# Reading the interface between a minibinder and an eL8-family domain

The target was a ribosomal protein eL8/eL30/eS12/Gadd45 domain-containing protein from a Clostridiales bacterium: MSEKVSGLLGLAFKAGHLVPGLEMGLKLIREGKAALAVLDQNAGANTQKKVKDACNHYQVQVMLLDAGILGLACGRPGMAAGAIRPGGFAEALRKLATHPKQ

The starting design was an 81-residue minibinder: NNGRPLTRRELEINLELIAFLRESMTRDARELERQLRAHGRGGPIGERLQRDMAIVLSDLVAAARLRREAERALRAVIAAE

Backbone model:
């Protein structure tokens, strides 16, 4: 599970669809250019609040990631947050993360 | 870039993920085509559907490139074994 999510995030990063960083992620969300926000489960309370508040206001889904997965995907250890552009990478990530039944 | 070469196993996993991506994106494109036929291309809805179609088609091109890169890397790793 984590290996596949990390791999797909890495492919999204290589394709330019994952934009890592709190400030750049918030910018994408506020500009209507984010389909998903991503958040490391160990992100600080202020970071989590900023992302969740922005996502609630702009109606963007938040995907909570196991610790270290976002950093591994973008080659930046400790990366706490980011956003993913609309498109097939975001939709595939949603499908991978949200359909454990069947 | 991230520095280390991928192992054979990691490249095989990436190829499986790219296949999953392509199937998902193809399904998305077919659904958008159906919606465009039903709604038409005009107005805010038609324009949104056309933008979404352009995005998914561009993503299919990106996935094809990622597949070729992973296949080339996998062949090189196997040849070095």
């Amino acid at each position: 599970m984590s290996e596949k999510v990390s791999g797909l995030l890495g492919l999204a990063f290589k394709a330019g669809h994952l934009v890592p960083g709190l400030e750049m992620g918030l910018k994408l969300i506020r500009e209507g250019k984010a389909a998903l926000a991503v958040l490391d489960q160990n992100a600080g309370a202020n970071t989590q609040k900023k992302v969740k508040d922005a996502c609630n206001h702009y109606q963007v889904q938040v995907m909570l990631l196991d610790a270290g997965i976002l950093g591994l995907a973008c080659g930046r250890p400790g990366m706490a947050a980011g956003a993913i552009r609309p498109g097939g990478f975001a939709e595939a990530l949603r499908k991978l993360a949200t359909h454990p039944k069947q | 870039n991230n520095g280390r070469p991928l192992t054979r196993r990691e490249l095989e996993i990436n190829l499986e993920l790219i296949a999953f991506l392509r199937e998902s994106m193809t399904r998305d494109a077919r659904e958008l085509e159906r919606q465009l036929r039903a709604h038409g291309r005009g107005g805010p809805i038609g324009e949104r559907l056309q933008r979404d179609m352009a995005i998914v088609l561009s993503d299919l091109v990106a996935a094809a490139r990622l597949r070729r890169e992973a296949e080339r890397a996998l062949r090189a790793v196997i040849a070095a074994e």

Let's begin with the site. The target offered a hydrophobic surface around L8, L11, F89 and A92, alongside G88 and H17 and the charged residues E3, K4, K14 and K95. The binder laid L17, I18, F20, L21 and M25 against it from its first helix, and D59, L66 and E69 from its second.

All structures and binding effects here are model predictions, and experiments might show otherwise. Each design was made from the best one so far, which we'll call the baseline.

## 1. L17Q/M25N

The L17Q/M25N variant showed greatly reduced predicted binding. L17 had rested against the target's K4 and G7, and glutamine kept only K4. M25 had covered the target's G88 and F89, whereas asparagine just grazed G88. Both substitutions put polar amides in place of greasy side chains, which probably loosened the first helix's fit.

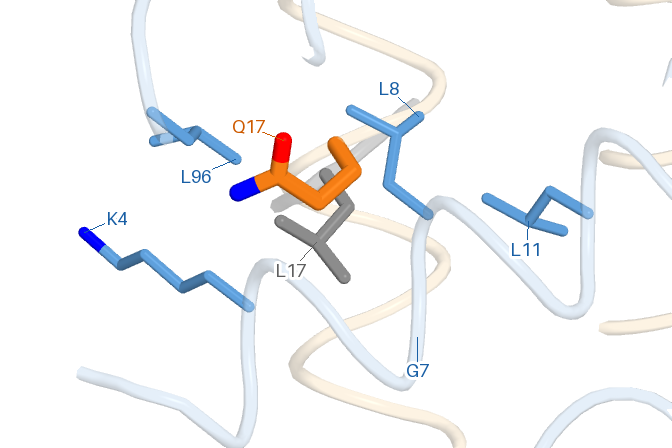
L17Q near target K4, G7, L8 and L11, with the old side chain gray, the new one orange and target residues blue. Throughout, dashed lines are the polar contacts of just the one model drawn; the text follows the consensus of the predictions, so the two can differ.

## 2. R9K/R27L/D59L

Against the baseline, R9K/R27L/D59L lost heavily on predicted affinity, and the binder could not be placed reliably. R9 had formed a salt bridge with target E3, and R27 had sat near the like-charged target K95. D59 had hydrogen-bonded to the target's H17 and G88 backbone. Leucine cannot make those bonds, a loss that may have outweighed any relief from repulsion.

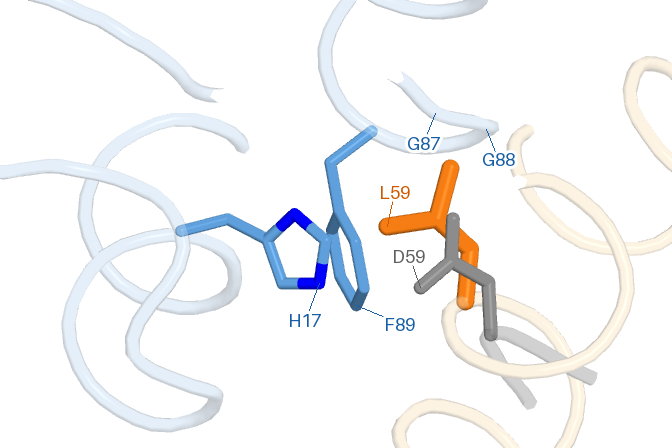
D59L overlaid on the baseline pose, with target H17, G87, G88 and F89.

## 3. M25Q/I55Q

With M25Q/I55Q introduced, the computed verdict for binding was impairment. Q25 gave up methionine's packing against target G88 and F89, while position 55 remained marginal to the interface. The binder's D59, though unchanged, also lost its hold on G88 and F89, suggesting that the disturbance spread across this patch.

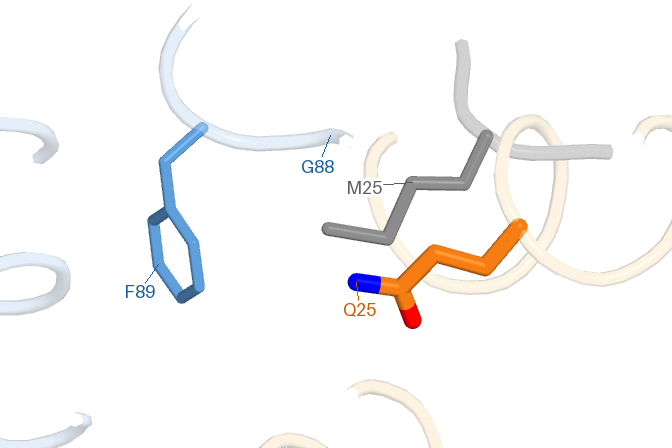
M25Q beside target G88 and F89.

## 4. M25F/D59S

The M25F/D59S variant showed much weaker modelled binding. Phenylalanine still lay against target G88 and F89, but the short serine lost aspartate's hydrogen bonds to target H17 and G88. That made D59S the likelier culprit, although the binder's F20 and S24 lost contacts too.

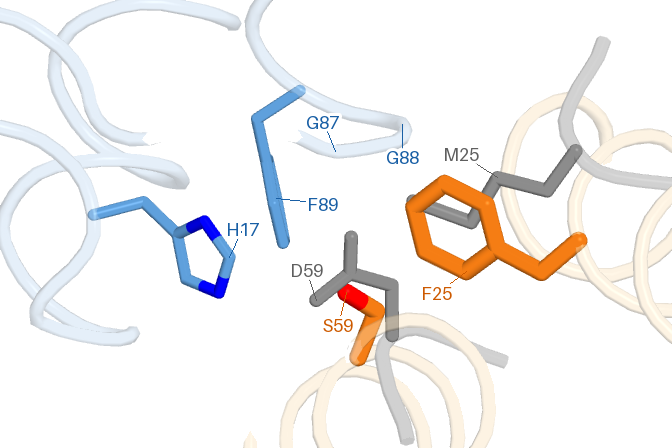
D59S and M25F with target H17, G87, G88 and F89.

## 5. N14I/L21F/D59Q

Against the baseline, N14I/L21F/D59Q fell far behind on predicted affinity. No dependable complex emerged, so we can reason only from the old contacts. N14 had brushed target L11, and L21 had nestled against target L8 and F89. A ring may have crowded that spot, while glutamine changed both the reach and the charge of position 59.

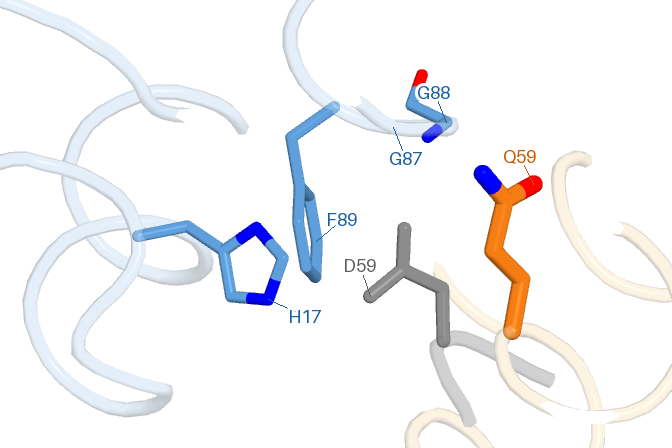
D59Q near target H17, G87, G88 and F89.

## 6. L17R/L21M/I55Q

For L17R/L21M/I55Q, the predicted verdict was severely impaired binding, with the binder's placement uncertain. Arginine brought a positive charge where L17 had touched the target's positive K4, so repulsion was plausible. Methionine may also have fitted target L8 and F89 less neatly than L21 had.

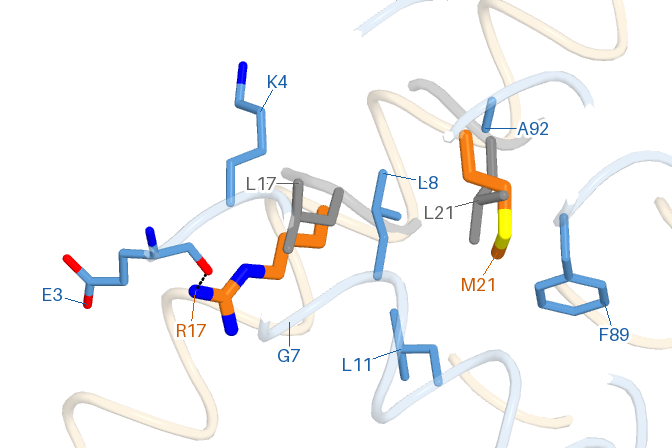
L17R and L21M with target K4, G7, L8, L11 and F89.

## 7. D28P/E69V

The D28P/E69V variant showed reduced predicted binding. D28 had paired with target K95 and E69 with target K14, and neither replacement held a steady contact. Proline could also have distorted the first helix, consistent with nearby M25 slipping off target F89. A new salt bridge from binder E16 to target K4 apparently did not compensate.

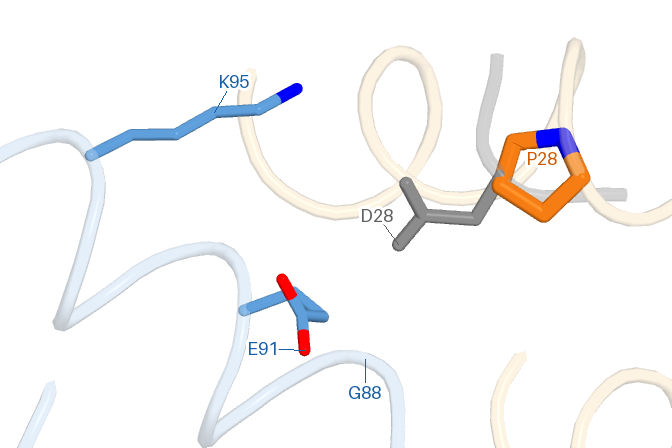
D28P beside target G88, E91 and K95.

## 8. F20Y/E23S/V61P

Against the baseline, F20Y/E23S/V61P roughly tied on predicted affinity. Tyrosine preserved the ring's contact with target A92 and added hydrogen bonds to the target backbone at A92 and L96. Positions 23 and 61 made no lasting contact before or after, though binder A62 now reached target F89. The extra contacts brought no clear advantage, and the starting design remained the baseline.

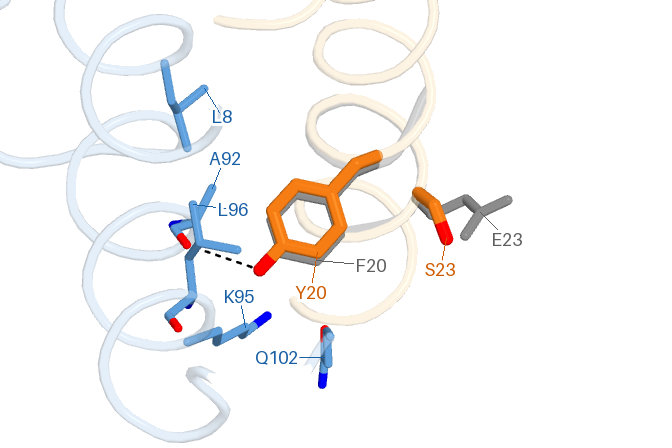
F20Y and E23S with target L8, A92, K95 and L96.

## 9. L21A/D59F/R65E

With L21A/D59F/R65E, the computed verdict was a large impairment of binding, and no trustworthy pose was found. Alanine was probably too short to replace L21 against target L8 and F89, and phenylalanine could not supply D59's hydrogen bonds. R65 had only skimmed target A15, so its charge reversal was harder to interpret.

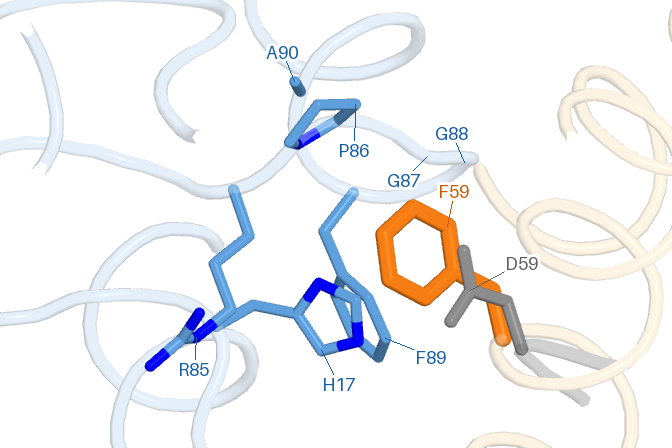
D59F superimposed on the baseline pose, near target H17, P86, G88 and F89.

## 10. L21W/R27A/D59A

The L21W/R27A/D59A variant showed sharply reduced predicted binding, without a well-defined complex. Tryptophan may have been too bulky beside target L8 and F89, while A59 had no polar group to offer target H17. Any benefit of removing R27's charge near target K95 was hidden.

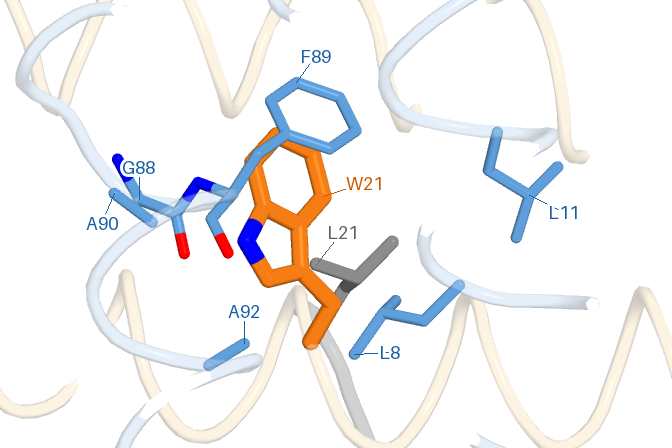
L21W laid onto the baseline pose, with target L8, L11, F89 and A92.

## 11. L21A/M25Y

Against the baseline, L21A/M25Y lost by a wide margin on modelled affinity, and its docking was unresolved. L21 and M25, one helical turn apart, had both leaned on target F89. Shrinking one and enlarging the other likely spoiled their shared surface. Notice that keeping D59 was not enough.

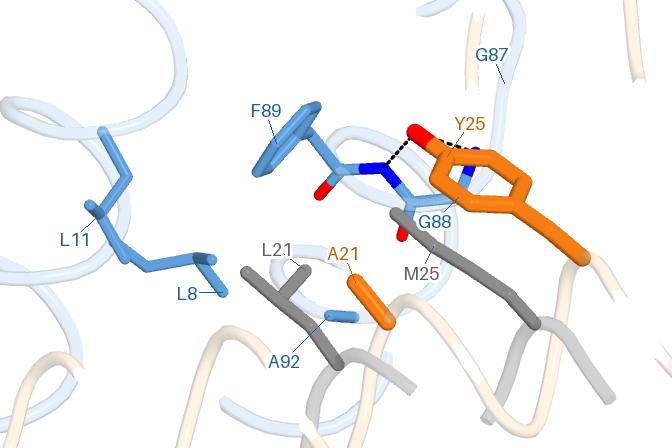
M25Y and L21A near target L8, L11, G88 and F89.

## 12. R27M/D28Y/L66A

Once R27M/D28Y/L66A was introduced, the predicted verdict was much poorer binding. M27 scarcely met target K95, and Y28 traded the salt bridge there for packing against target E91. L66 had spanned target L11, K14 and F89, and alanine held none of them. Binder R9, I13 and I18 also lost contacts, so L66 may have helped seat both helices.

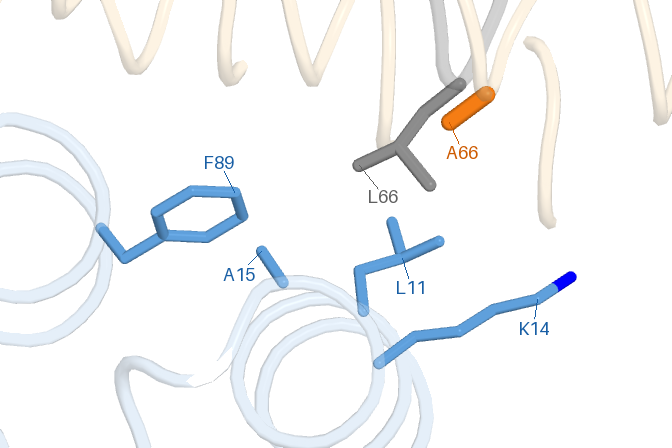
L66A with target L11, K14, A15 and F89.

## 13. D59Y/E69S

The D59Y/E69S variant showed far weaker computed binding and could not be positioned with confidence. Both substitutions removed carboxylates from the second helix, one facing target H17 and G88, the other target K14. Tyrosine can hydrogen-bond, but its hydroxyl probably lay too far out to stand in for aspartate.

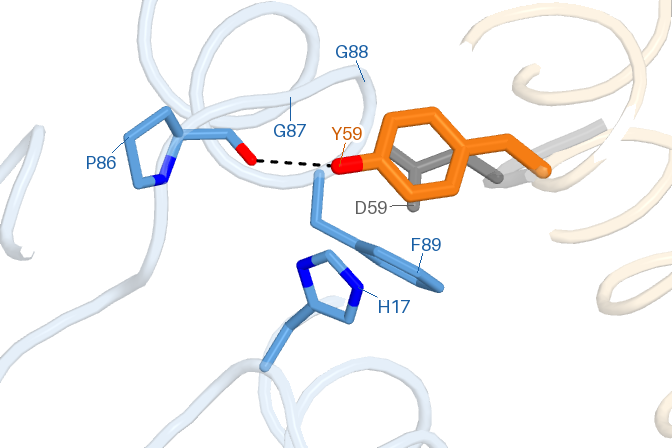
D59Y beside target H17, P86, G87, G88 and F89.

## 14. I18Y/D59G/L66E

Against the baseline, I18Y/D59G/L66E lost badly on predicted affinity, leaving no reliable structure to inspect. I18 and L66 had both packed against target L11, which would now face a larger ring and a charge. Glycine meanwhile removed D59's side chain altogether. Any of these could have contributed.

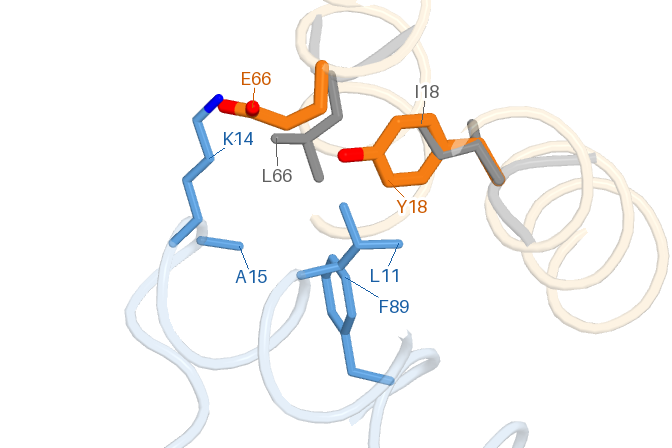
L66E and I18Y overlaid on the baseline pose, with target L11, K14, A15 and F89.

## 15. L21I/L66E

For L21I/L66E, the modelled verdict was strongly impaired binding, with an uncertain pose. You might expect glutamate to suit target K14, but L66 had also covered target L11 and F89, where burying a charge would probably be costly. Isoleucine branches closer to the backbone than leucine and may have fitted differently against target L8 and F89.

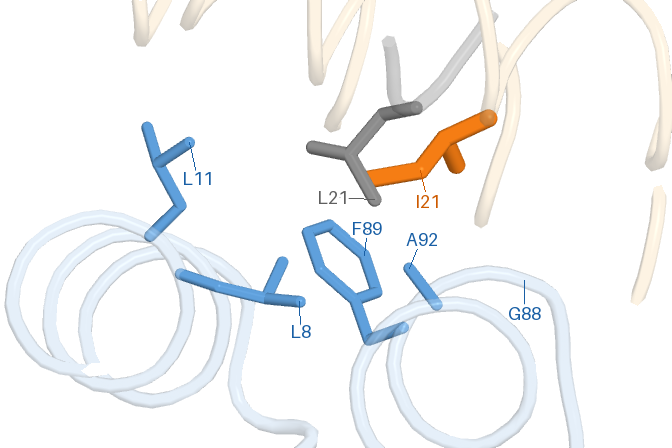
L21I near target L8, L11, G88, F89 and A92.

## 16. H39N/V61P

The H39N/V61P variant showed improved predicted binding and became the baseline. Neither position steadily touched the target before or after. Binder A62 gained contact with target F89, while L21 lost target L8. Proline may have adjusted the second helix, but design 8 had the same proline and A62 contact and only tied. The contacts therefore left this gain unexplained.

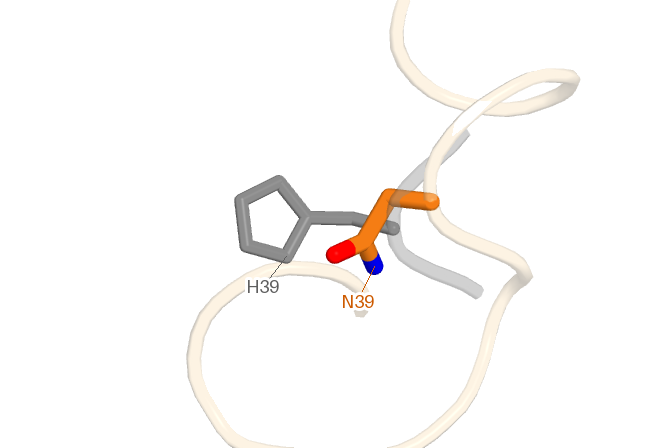
H39N, with no target residue close enough to be drawn.

## 17. I18E/M25D

Against the new baseline, I18E/M25D lost heavily on predicted affinity and gave no convincing complex. I18 had covered target L11, and M25 target G88 and F89. Carboxylates there would have to shed water to meet largely nonpolar partners, a likely reason for the drop.

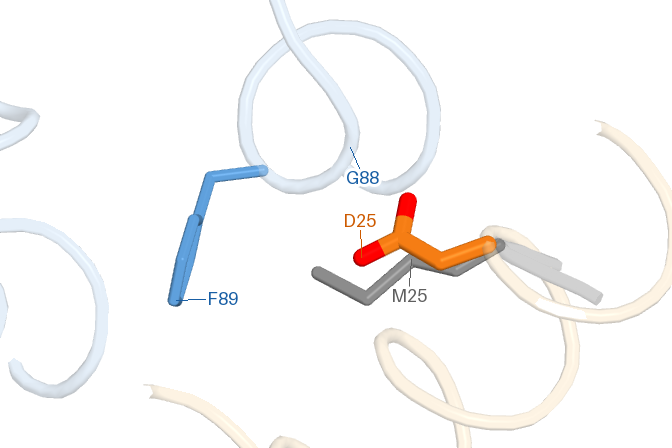
M25D superimposed on the baseline pose, beside target G88 and F89.

## 18. F20Y/A29R/P44E

With F20Y/A29R/P44E introduced, the predicted verdict for binding was improvement, and these substitutions were kept. In the baseline, F20 had touched target A92 and L96, and tyrosine retained only A92. Positions 29 and 44 stayed off the interface.

Elsewhere, binder N14 settled against target L11, and L17 against target L8 and L11, while binder S24 and D28 released target K95 and A62 left target F89. Better hydrophobic packing may have outweighed those losses, but no single substitution could be credited.

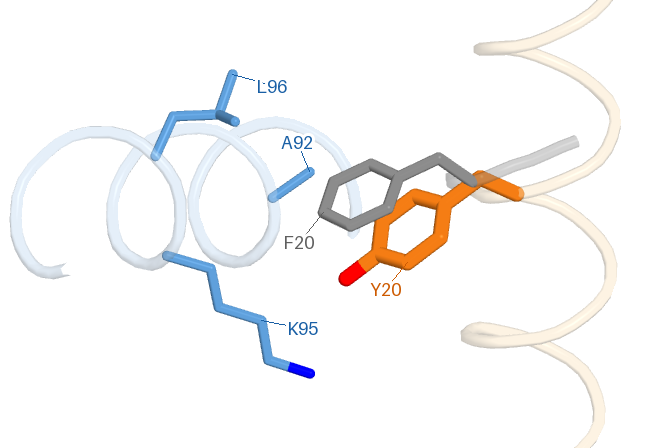
F20Y with target A92, K95 and L96.

## What this target wanted

The best design carried F20Y/A29R/H39N/P44E/V61P and was predicted, with a confident interface, to bind far better than the start: NNGRPLTRRELEINLELIAYLRESMTRDRRELERQLRANGRGGEIGERLQRDMAIVLSDLPAAARLRREAERALRAVIAAE

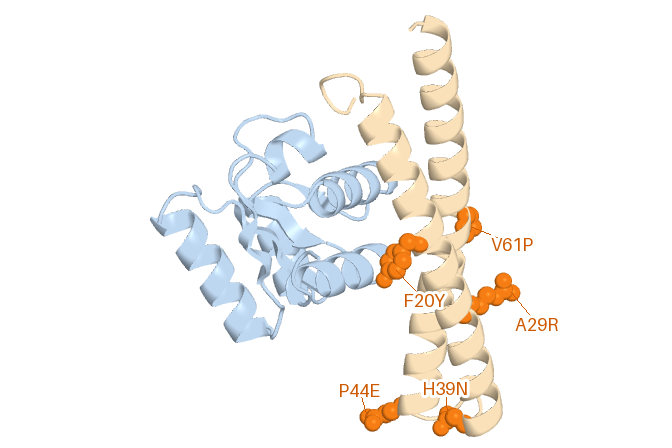
The whole final complex, with the target pale blue, the binder pale orange and side chains that differ from the start as orange spheres.

So what should we take away? The predictions favored medium-sized hydrophobic side chains at the center: binder L17, I18 and L21 over the target's L8, L11 and F89 surface, M25 against target G88 and F89, and L66 across target L11, K14 and F89. Beside these, they favored aspartate at binder position 59, hydrogen-bonded to target H17 and the G88 backbone. Every design that replaced it fared far worse, although each carried other substitutions too.

The rim appeared more forgiving. Binder position 20 accommodated either phenylalanine or tyrosine against target A92. R9 kept its salt bridge with target E3, but the best design did without those to target K14 and K95.

The predictions thus favored preserving the hydrophobic center and its neighboring aspartate, avoiding charge, added polarity or large changes in size at the central packing positions, and exploring at the rim and away from the interface.